# A nanobody against a bacterial toxin, swap by swap

Let's begin with the surface our nanobody covers. The target is a bacterial toxin, and the patch consists mostly of beta strands, bordered by loops and parts of helices. It is rich in leucine and isoleucine, with acidic side chains alongside. Every structure and binding effect we discuss comes from computation, and none has been measured.

Here is the target: MIFDWNNEKNMMLKRNRNISFEQIIVAIEQDGLLDILENPNKEKYANQLLLLVKIDRYVYVVPCVLENNICFLKTIFPSRKYTAKYLDWEGEENE

And here is the starting nanobody: AVQLQASGGGFVQPGGSLRLSCAASGFTFDAYTIGWFRQAPGKEREFVSAIQLLTGRTYYADSVKGRFTISRDNSKNTVYLQMNSLRAEDTATYYCARLRLGLGPYPELPEAYDVWGQGTQVTVSS

The two are predicted to dock like this:
Amino acid sequence: MIFDWNNEKNMMLKRNRNISFEQIIVAIEQDGLLDILENPNKEKYANQLLLLVKIDRYVYVVPCVLENNICFLKTIFPSRKYTAKYLDWEGEENE
Amino acid sequence: AVQLQASGGGFVQPGGSLRLSCAASGFTFDAYTIGWFRQAPGKEREFVSAIQLLTGRTYYADSVKGRFTISRDNSKNTVYLQMNSLRAEDTATYYCARLRLGLGPYPELPEAYDVWGQGTQVTVSS
């Protein structure tokens, strides 16, 4: 499996959200992929999958498209919903 | 159509080896987990091994750890189960199956799988 992404999007994520696609790859390699979901909005995002990736004490959602042995990563956003569902979040995170 | 086809079974002496194949078609292979289960006559179906095809993460039942190796060739949409050091207790019909997305990391539960292949017979006997 080859992971790929738009470099300008990755730079924006680093600047605006302090997260990168490289961090997602490292987390996946460290057994951080918790689940894979179909995107519930199939009318707008047909064939898009959601990777649920644990980094530290939080779950990130990574929309992607799989084609020809390439997993193309679209964006990264944190999710309180999936953090609660997949992790015990009794600890608080202060940013 | 979504299909899985297990093959490669046969007759082998104790201590021998076999390699099973699970060929898949009709779905986005790389997103799924593929599992192997086995069922001997008069017994319940039991989990053997699984591989998550996006990440390569592998899972093994305790009874086969160190003897069996699961692998994949995503370019051929195929999963392999290399079975070494076979014992009489490994005699069973072996099935491969596809784990449903969104049910979490429960590869050992047969009810979490939504597509099942036809079985292939493995017989280990003197």

Numbering runs sequentially along each chain, without any antibody scheme. In the binder's CDR1, T28 and D30 touch target L66 and M1. In CDR2, L54 and T55 meet hydrophobic side chains, and R57 pairs with target D31. CDR3 lies along target D35 and I36. We compare each mutant with its parent, the best design so far.

## CDR3 at the strand, and the CDR1 and CDR2 contacts

For G102K, the computed result is far weaker binding. In the parent, binder G102 makes a backbone-to-backbone hydrogen bond with target I36. With lysine, no reliable pose emerges. Lysine has the backbone groups for that bond, so I infer that its side chain lacks room, or that the loop needs glycine's unusual backbone freedom. We keep the parent.

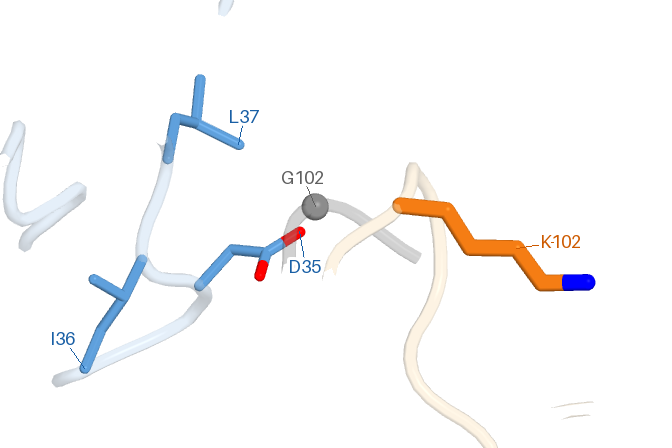
G102K is laid onto the parent's pose, with the old residue in gray, the new side chain in orange and target D35, I36 and L37 in blue. These views use one predicted model apiece and draw its polar contacts as dashes; the text goes by what most predictions agree on, which may be fewer bonds.

Here is the call for T28F: predicted binding is about flat. The binder's threonine rests against target L66, and phenylalanine keeps that contact while reaching target N47. The larger ring touches more of the surface for no evident benefit, so threonine stays.

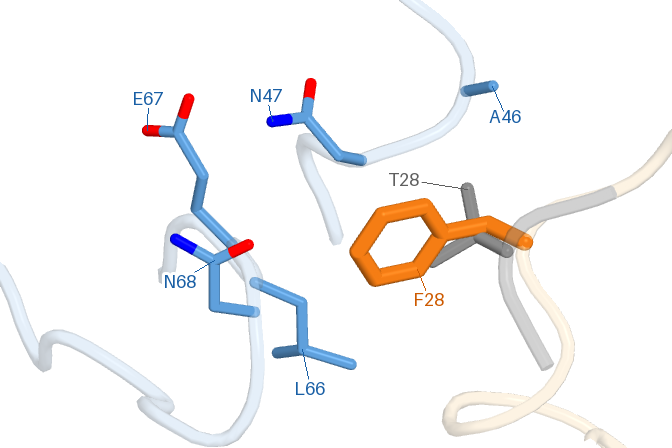
T28F is shown with target A46, N47, L66, E67 and N68.

For predicted binding, D30K/T55V/R57L is highly detrimental. In the parent, binder D30 touches target M1, binder T55 lies against target I28 and L33, and binder R57 forms a salt bridge with target D31. The mutant cannot be placed with confidence. It reverses a charge, removes a hydroxyl and gives up the bridging arginine all at once, so we can't assign blame. None of these swaps goes forward.

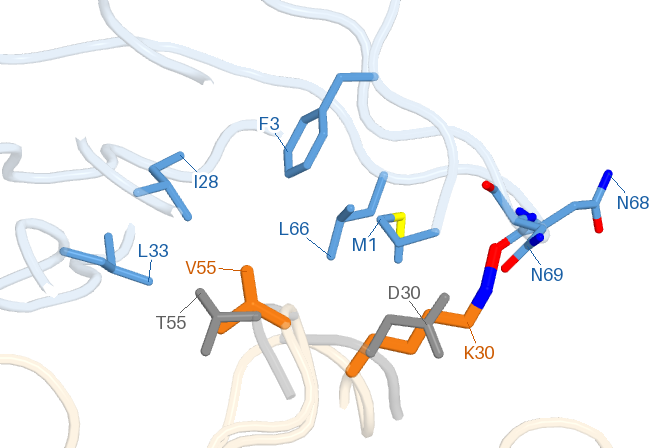
T55V and D30K are shown with target residues including M1, I28, L33 and L66.

Now G102N, and the prediction: far worse. Where the binder's glycine bonds to the backbone of target I36, asparagine leaves us without a dependable model. It is neutral and smaller than lysine, which suggests that charge and length alone don't explain this position's sensitivity. Glycine stays.

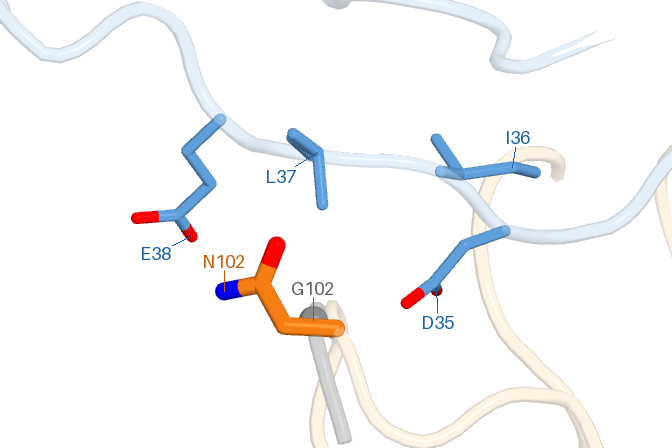
G102N is shown beside target D35, I36, L37 and E38.

Next we model D30H, and it appears to leave binding about the same. Histidine keeps the aspartate's contact with target M1 and adds a hydrogen bond to the backbone of target N68. Elsewhere, the backbone of binder L103 bonds to target D35, while binder L54 loses target F3. Notice that extra hydrogen bonds need not pay, perhaps because those groups give up bonds to water. The parent stands.

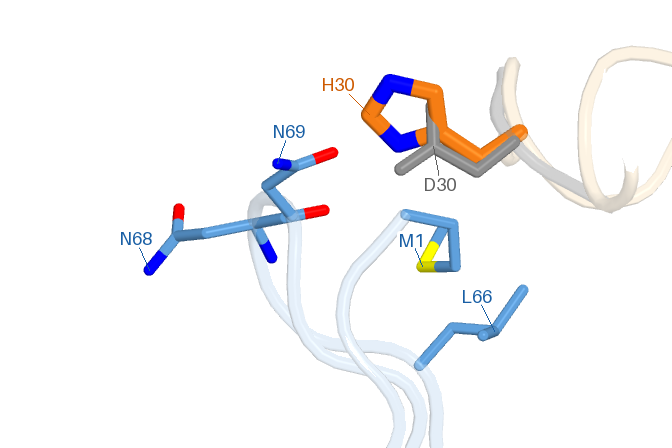
D30H is shown with target M1, L66, N68 and N69.

The prediction marks T28I/D30M/R57N as affinity-reducing. The new isoleucine and methionine preserve the contacts with target L66 and M1, while asparagine replaces the salt bridge to target D31 with a hydrogen bond. Binder L54 also loses target F3 and L51, and binder T55 loses target I28. A missing charge pair and looser CDR2 packing could explain the decline, but no swap is isolated here. We set this mutant aside.

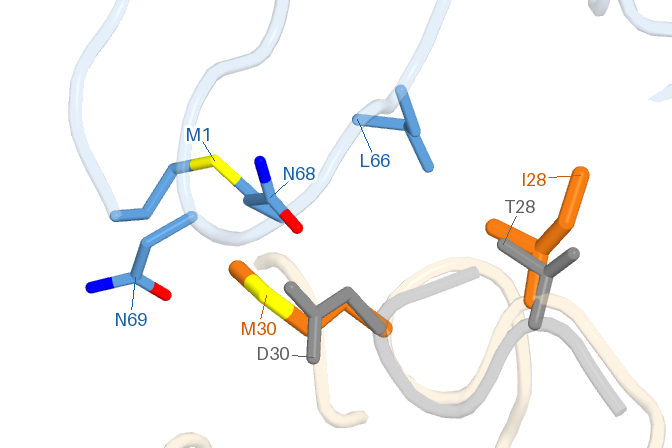
D30M and T28I are shown with target M1, L66, N68 and N69.

## The hydrophobic patch and its rim

For Q52D, the computation gives far weaker binding. Binder Q52 only grazes target L33 and I36, yet with aspartate there is no convincing pose. A plausible reason is that a carboxylate is costly to shield from water beside hydrophobic residues, especially on an already acidic surface. Even a light contact can be a sensitive position, and we keep glutamine.

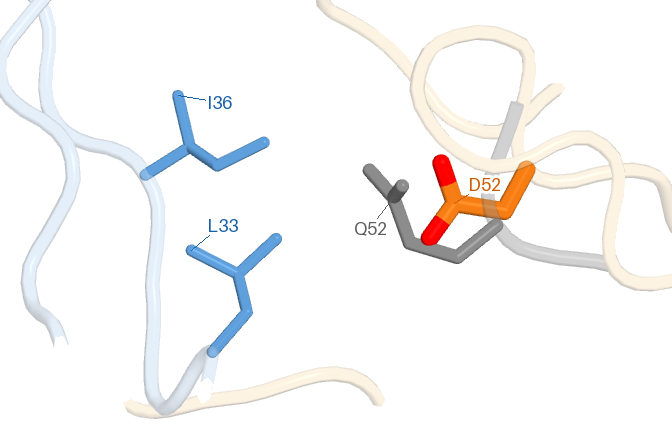
Q52D is shown beside target L33 and I36.

The call for D30L is that modeled binding stays roughly level. Leucine touches target M1, as aspartate does, and extends to target L66 and N69, while binder L54 loses target F3. Aspartate, histidine and leucine thus fare alike, suggesting a rim position with little chemical preference. The parent is unchanged.

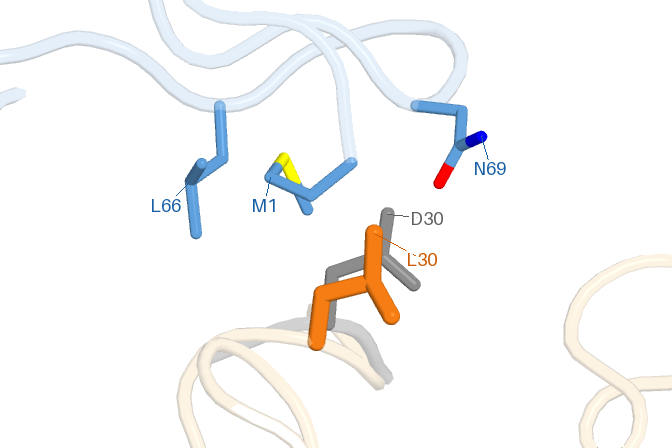
D30L is shown with target M1, L66 and N69.

For binding to the toxin, L54R is predicted to be severely detrimental. The binder's leucine nestles among target M1, F3, I36, L51, L66 and C71, and the arginine mutant has no trustworthy placement. Presumably this nonpolar pocket offers nothing to compensate a long, charged side chain for leaving water. Leucine stays.

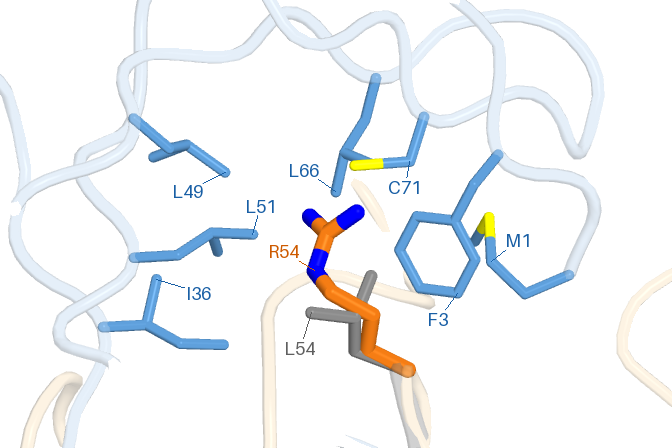
L54R is laid onto the parent's pose among target M1, F3, I36, L49, L51, L66 and C71.

## CDR3 along the acidic strand

Take G102L, where the computed verdict is far worse. The parent's backbone bond to target I36 again gives way to an uncertain pose. A hydrophobic side chain does as poorly as the polar ones, which fits a constraint on space or loop shape. We retain glycine.

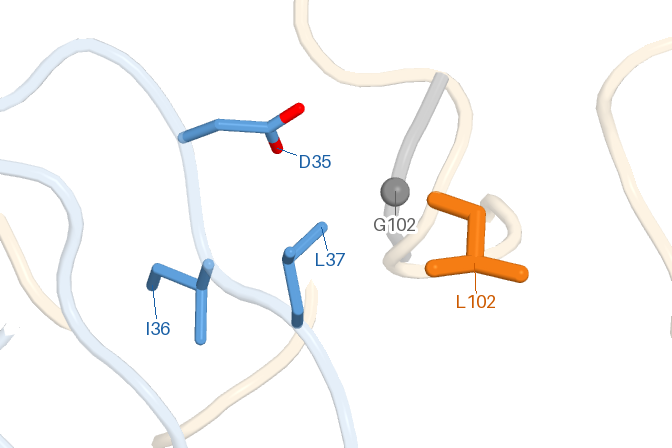
G102L is shown beside target D35, I36 and L37.

What we model now is L101K/G104L/P107L, and it appears to enhance binding. Binder K101 keeps the leucine's contact with target I36 and also reaches target E38. Binder L104 preserves the glycine's backbone hydrogen bond to target D35 and adds packing against that residue. Binder position 107 has no consistent target contact before or after. Elsewhere, binder P105 gains target Y86, while binder L54 loses target F3 and binder T55 loses target L33.

Lysine plausibly suits this spot because its carbon chain can cover isoleucine while its charge complements the acidic strand, although no salt bridge is seen. We can't divide the credit among the swaps. All three go forward in the new parent.

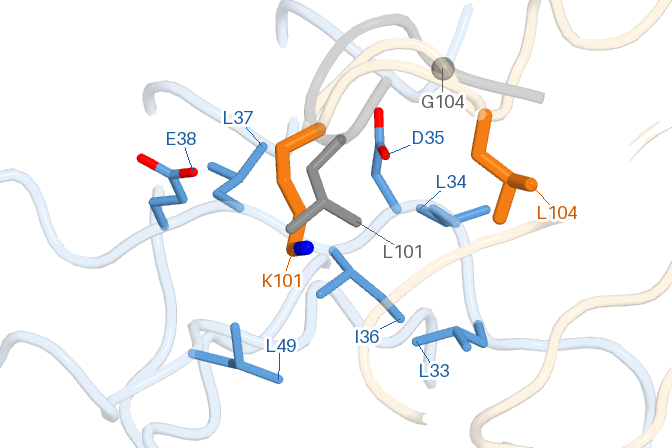
L101K and G104L are shown with target residues including D35, I36 and E38.

## CDR2 and its neighboring loops

L54I is annotated in the prediction as roughly affinity-neutral. Isoleucine keeps the leucine's contacts with target I36 and L66, loses target M1, L51 and C71, and picks up target F3. Meanwhile, binder Q52 settles against target L33 and I36, and binder L104 reaches target L33. The pocket seems to accept a similarly sized aliphatic side chain, with some repacking around it. With no clear gain, leucine remains.

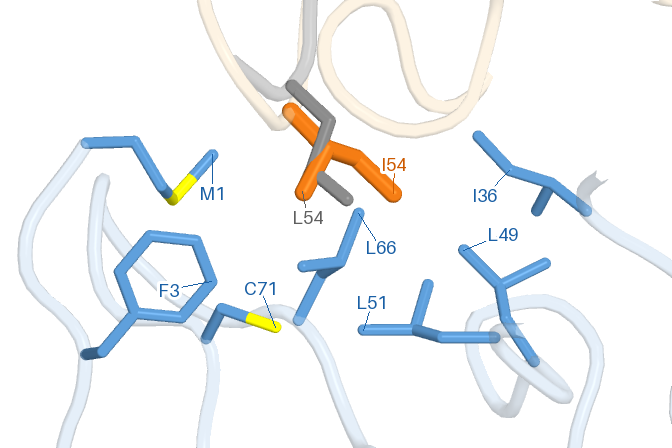
L54I is shown among target M1, F3, I36, L49, L51, L66 and C71.

For R57K, computed binding is essentially unaltered. Lysine preserves both the packing and the salt bridge with target D31, though binder L54 loses target C71. This suggests that a positive charge within reach matters more than arginine's particular shape. We continue with arginine.

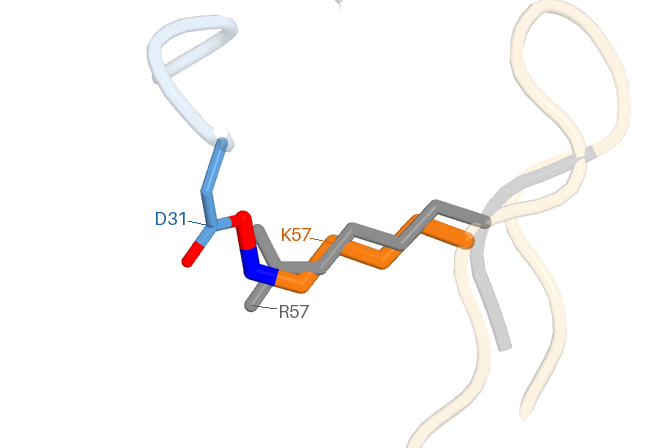
R57K is shown with target D31.

Here is the call for A31S/Q52R/K101G: predicted binding is sharply down. In the parent, binder A31 touches target L49, binder Q52 brushes target L33 and I36, and binder K101 lies against target I36 and E38. The mutant yields no reliable complex. A hydroxyl beside leucine, a bulky charge near hydrophobic residues or the loss of lysine's packing could each contribute. We keep the parent.

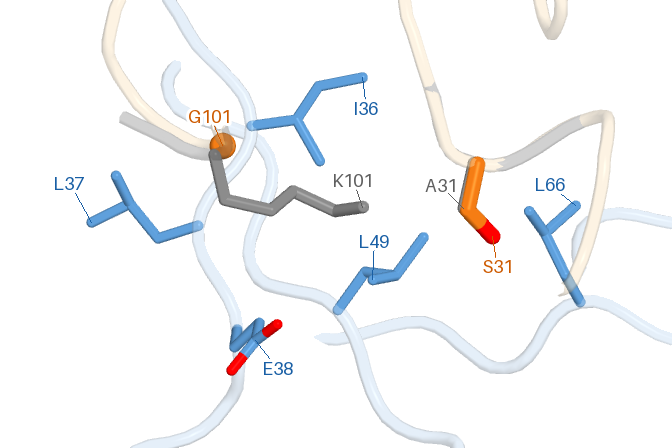
K101G and A31S are laid onto the parent's pose near target I36, L37, E38, L49 and L66.

For modeled binding, L54F/K101G/G102K is strongly detrimental. These swaps alter the leucine in the pocket, the lysine against target I36 and E38, and the glycine whose backbone now bonds to both target D35 and I36. No credible pose results. G102K alone is very damaging in the starting design and may suffice here, so we can't say whether the pocket accepts phenylalanine. Nothing is carried forward.

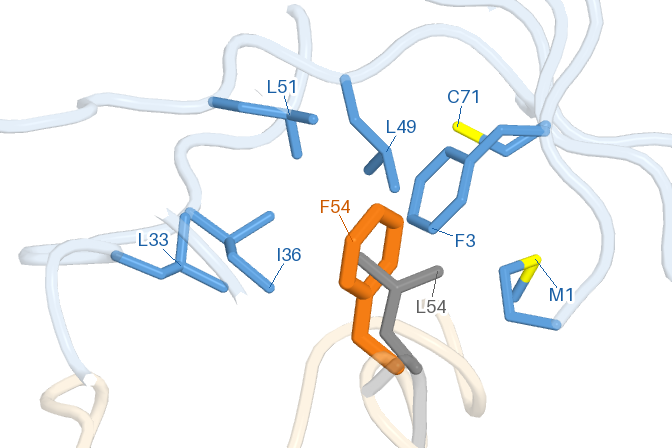
L54F is shown among target M1, F3, L33, I36, L49, L51 and C71.

## CDR3 beside target D35

Now L103R, and the prediction: better. The binder's leucine only skims target D35, whereas R103 makes a hydrogen bond to it through the binder's backbone. It is tempting to picture a salt bridge, but the model shows none. Arginine may help position the loop, or its charge may suit the acidic surroundings. The bond alone is probably not the whole story, since it also appears with D30H without a gain. This mutant becomes the parent.

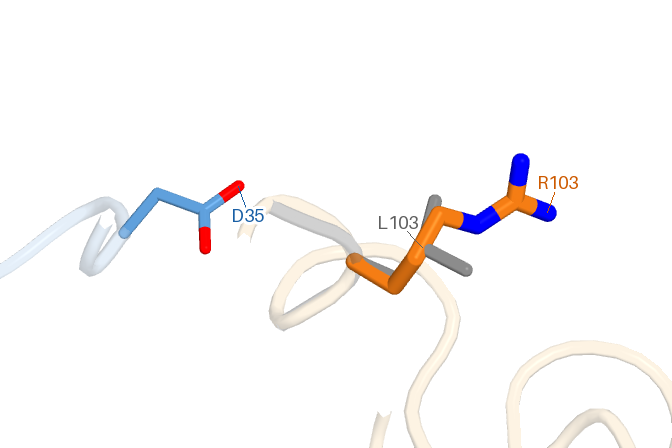
L103R is shown with target D35.

For G102V, we compute far weaker binding. The parent's glycine makes backbone hydrogen bonds with target D35 and I36, and the valine mutant cannot be positioned reliably. Valine branches close to the backbone, so it plausibly meets the same limit on room or conformation as lysine, asparagine and leucine. Glycine stays.

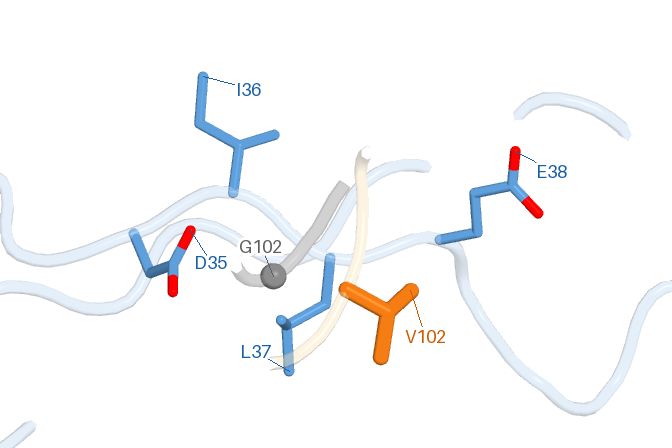
G102V is laid onto the parent's pose beside target D35, I36, L37 and E38.

## The whole interface

The best design overall carries L101K/L103R/G104L/P107L, all in CDR3. It is predicted to bind far better than the starting nanobody, with moderate confidence in the modeled interface.

Here is its sequence: AVQLQASGGGFVQPGGSLRLSCAASGFTFDAYTIGWFRQAPGKEREFVSAIQLLTGRTYYADSVKGRFTISRDNSKNTVYLQMNSLRAEDTATYYCARLRKGRLPYLELPEAYDVWGQGTQVTVSS

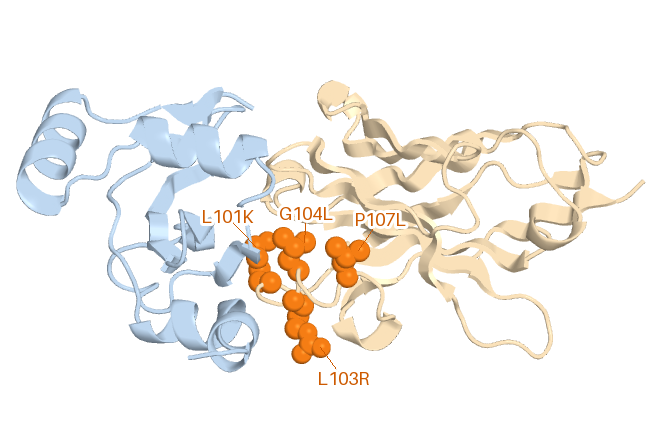
The final complex is shown with the target in pale blue, the binder in pale orange and the L101K/L103R/G104L/P107L side chains as orange spheres.

So what does this toxin want from a binder? The predictions favor a CDR3 backbone held against target D35 and I36, with glycine at binder position 102 and arginine over leucine at 103. They favor binder K101, L104 and L107 as a set, in a loop that reaches target L34, E38 and Y86.

In CDR2, they favor leucine or isoleucine at 54 for the hydrophobic pocket, arginine or lysine at 57 opposite target D31, and glutamine retained at 52. Binder T55 rests on target I28, though its own preference is never isolated. CDR1 positions 28 and 30 look permissive, and added contacts there bring no predicted gain. What the predictions warn against is replacing the binder's G102, or putting a charge at its positions 52 or 54, where it faces the target's hydrophobic surface.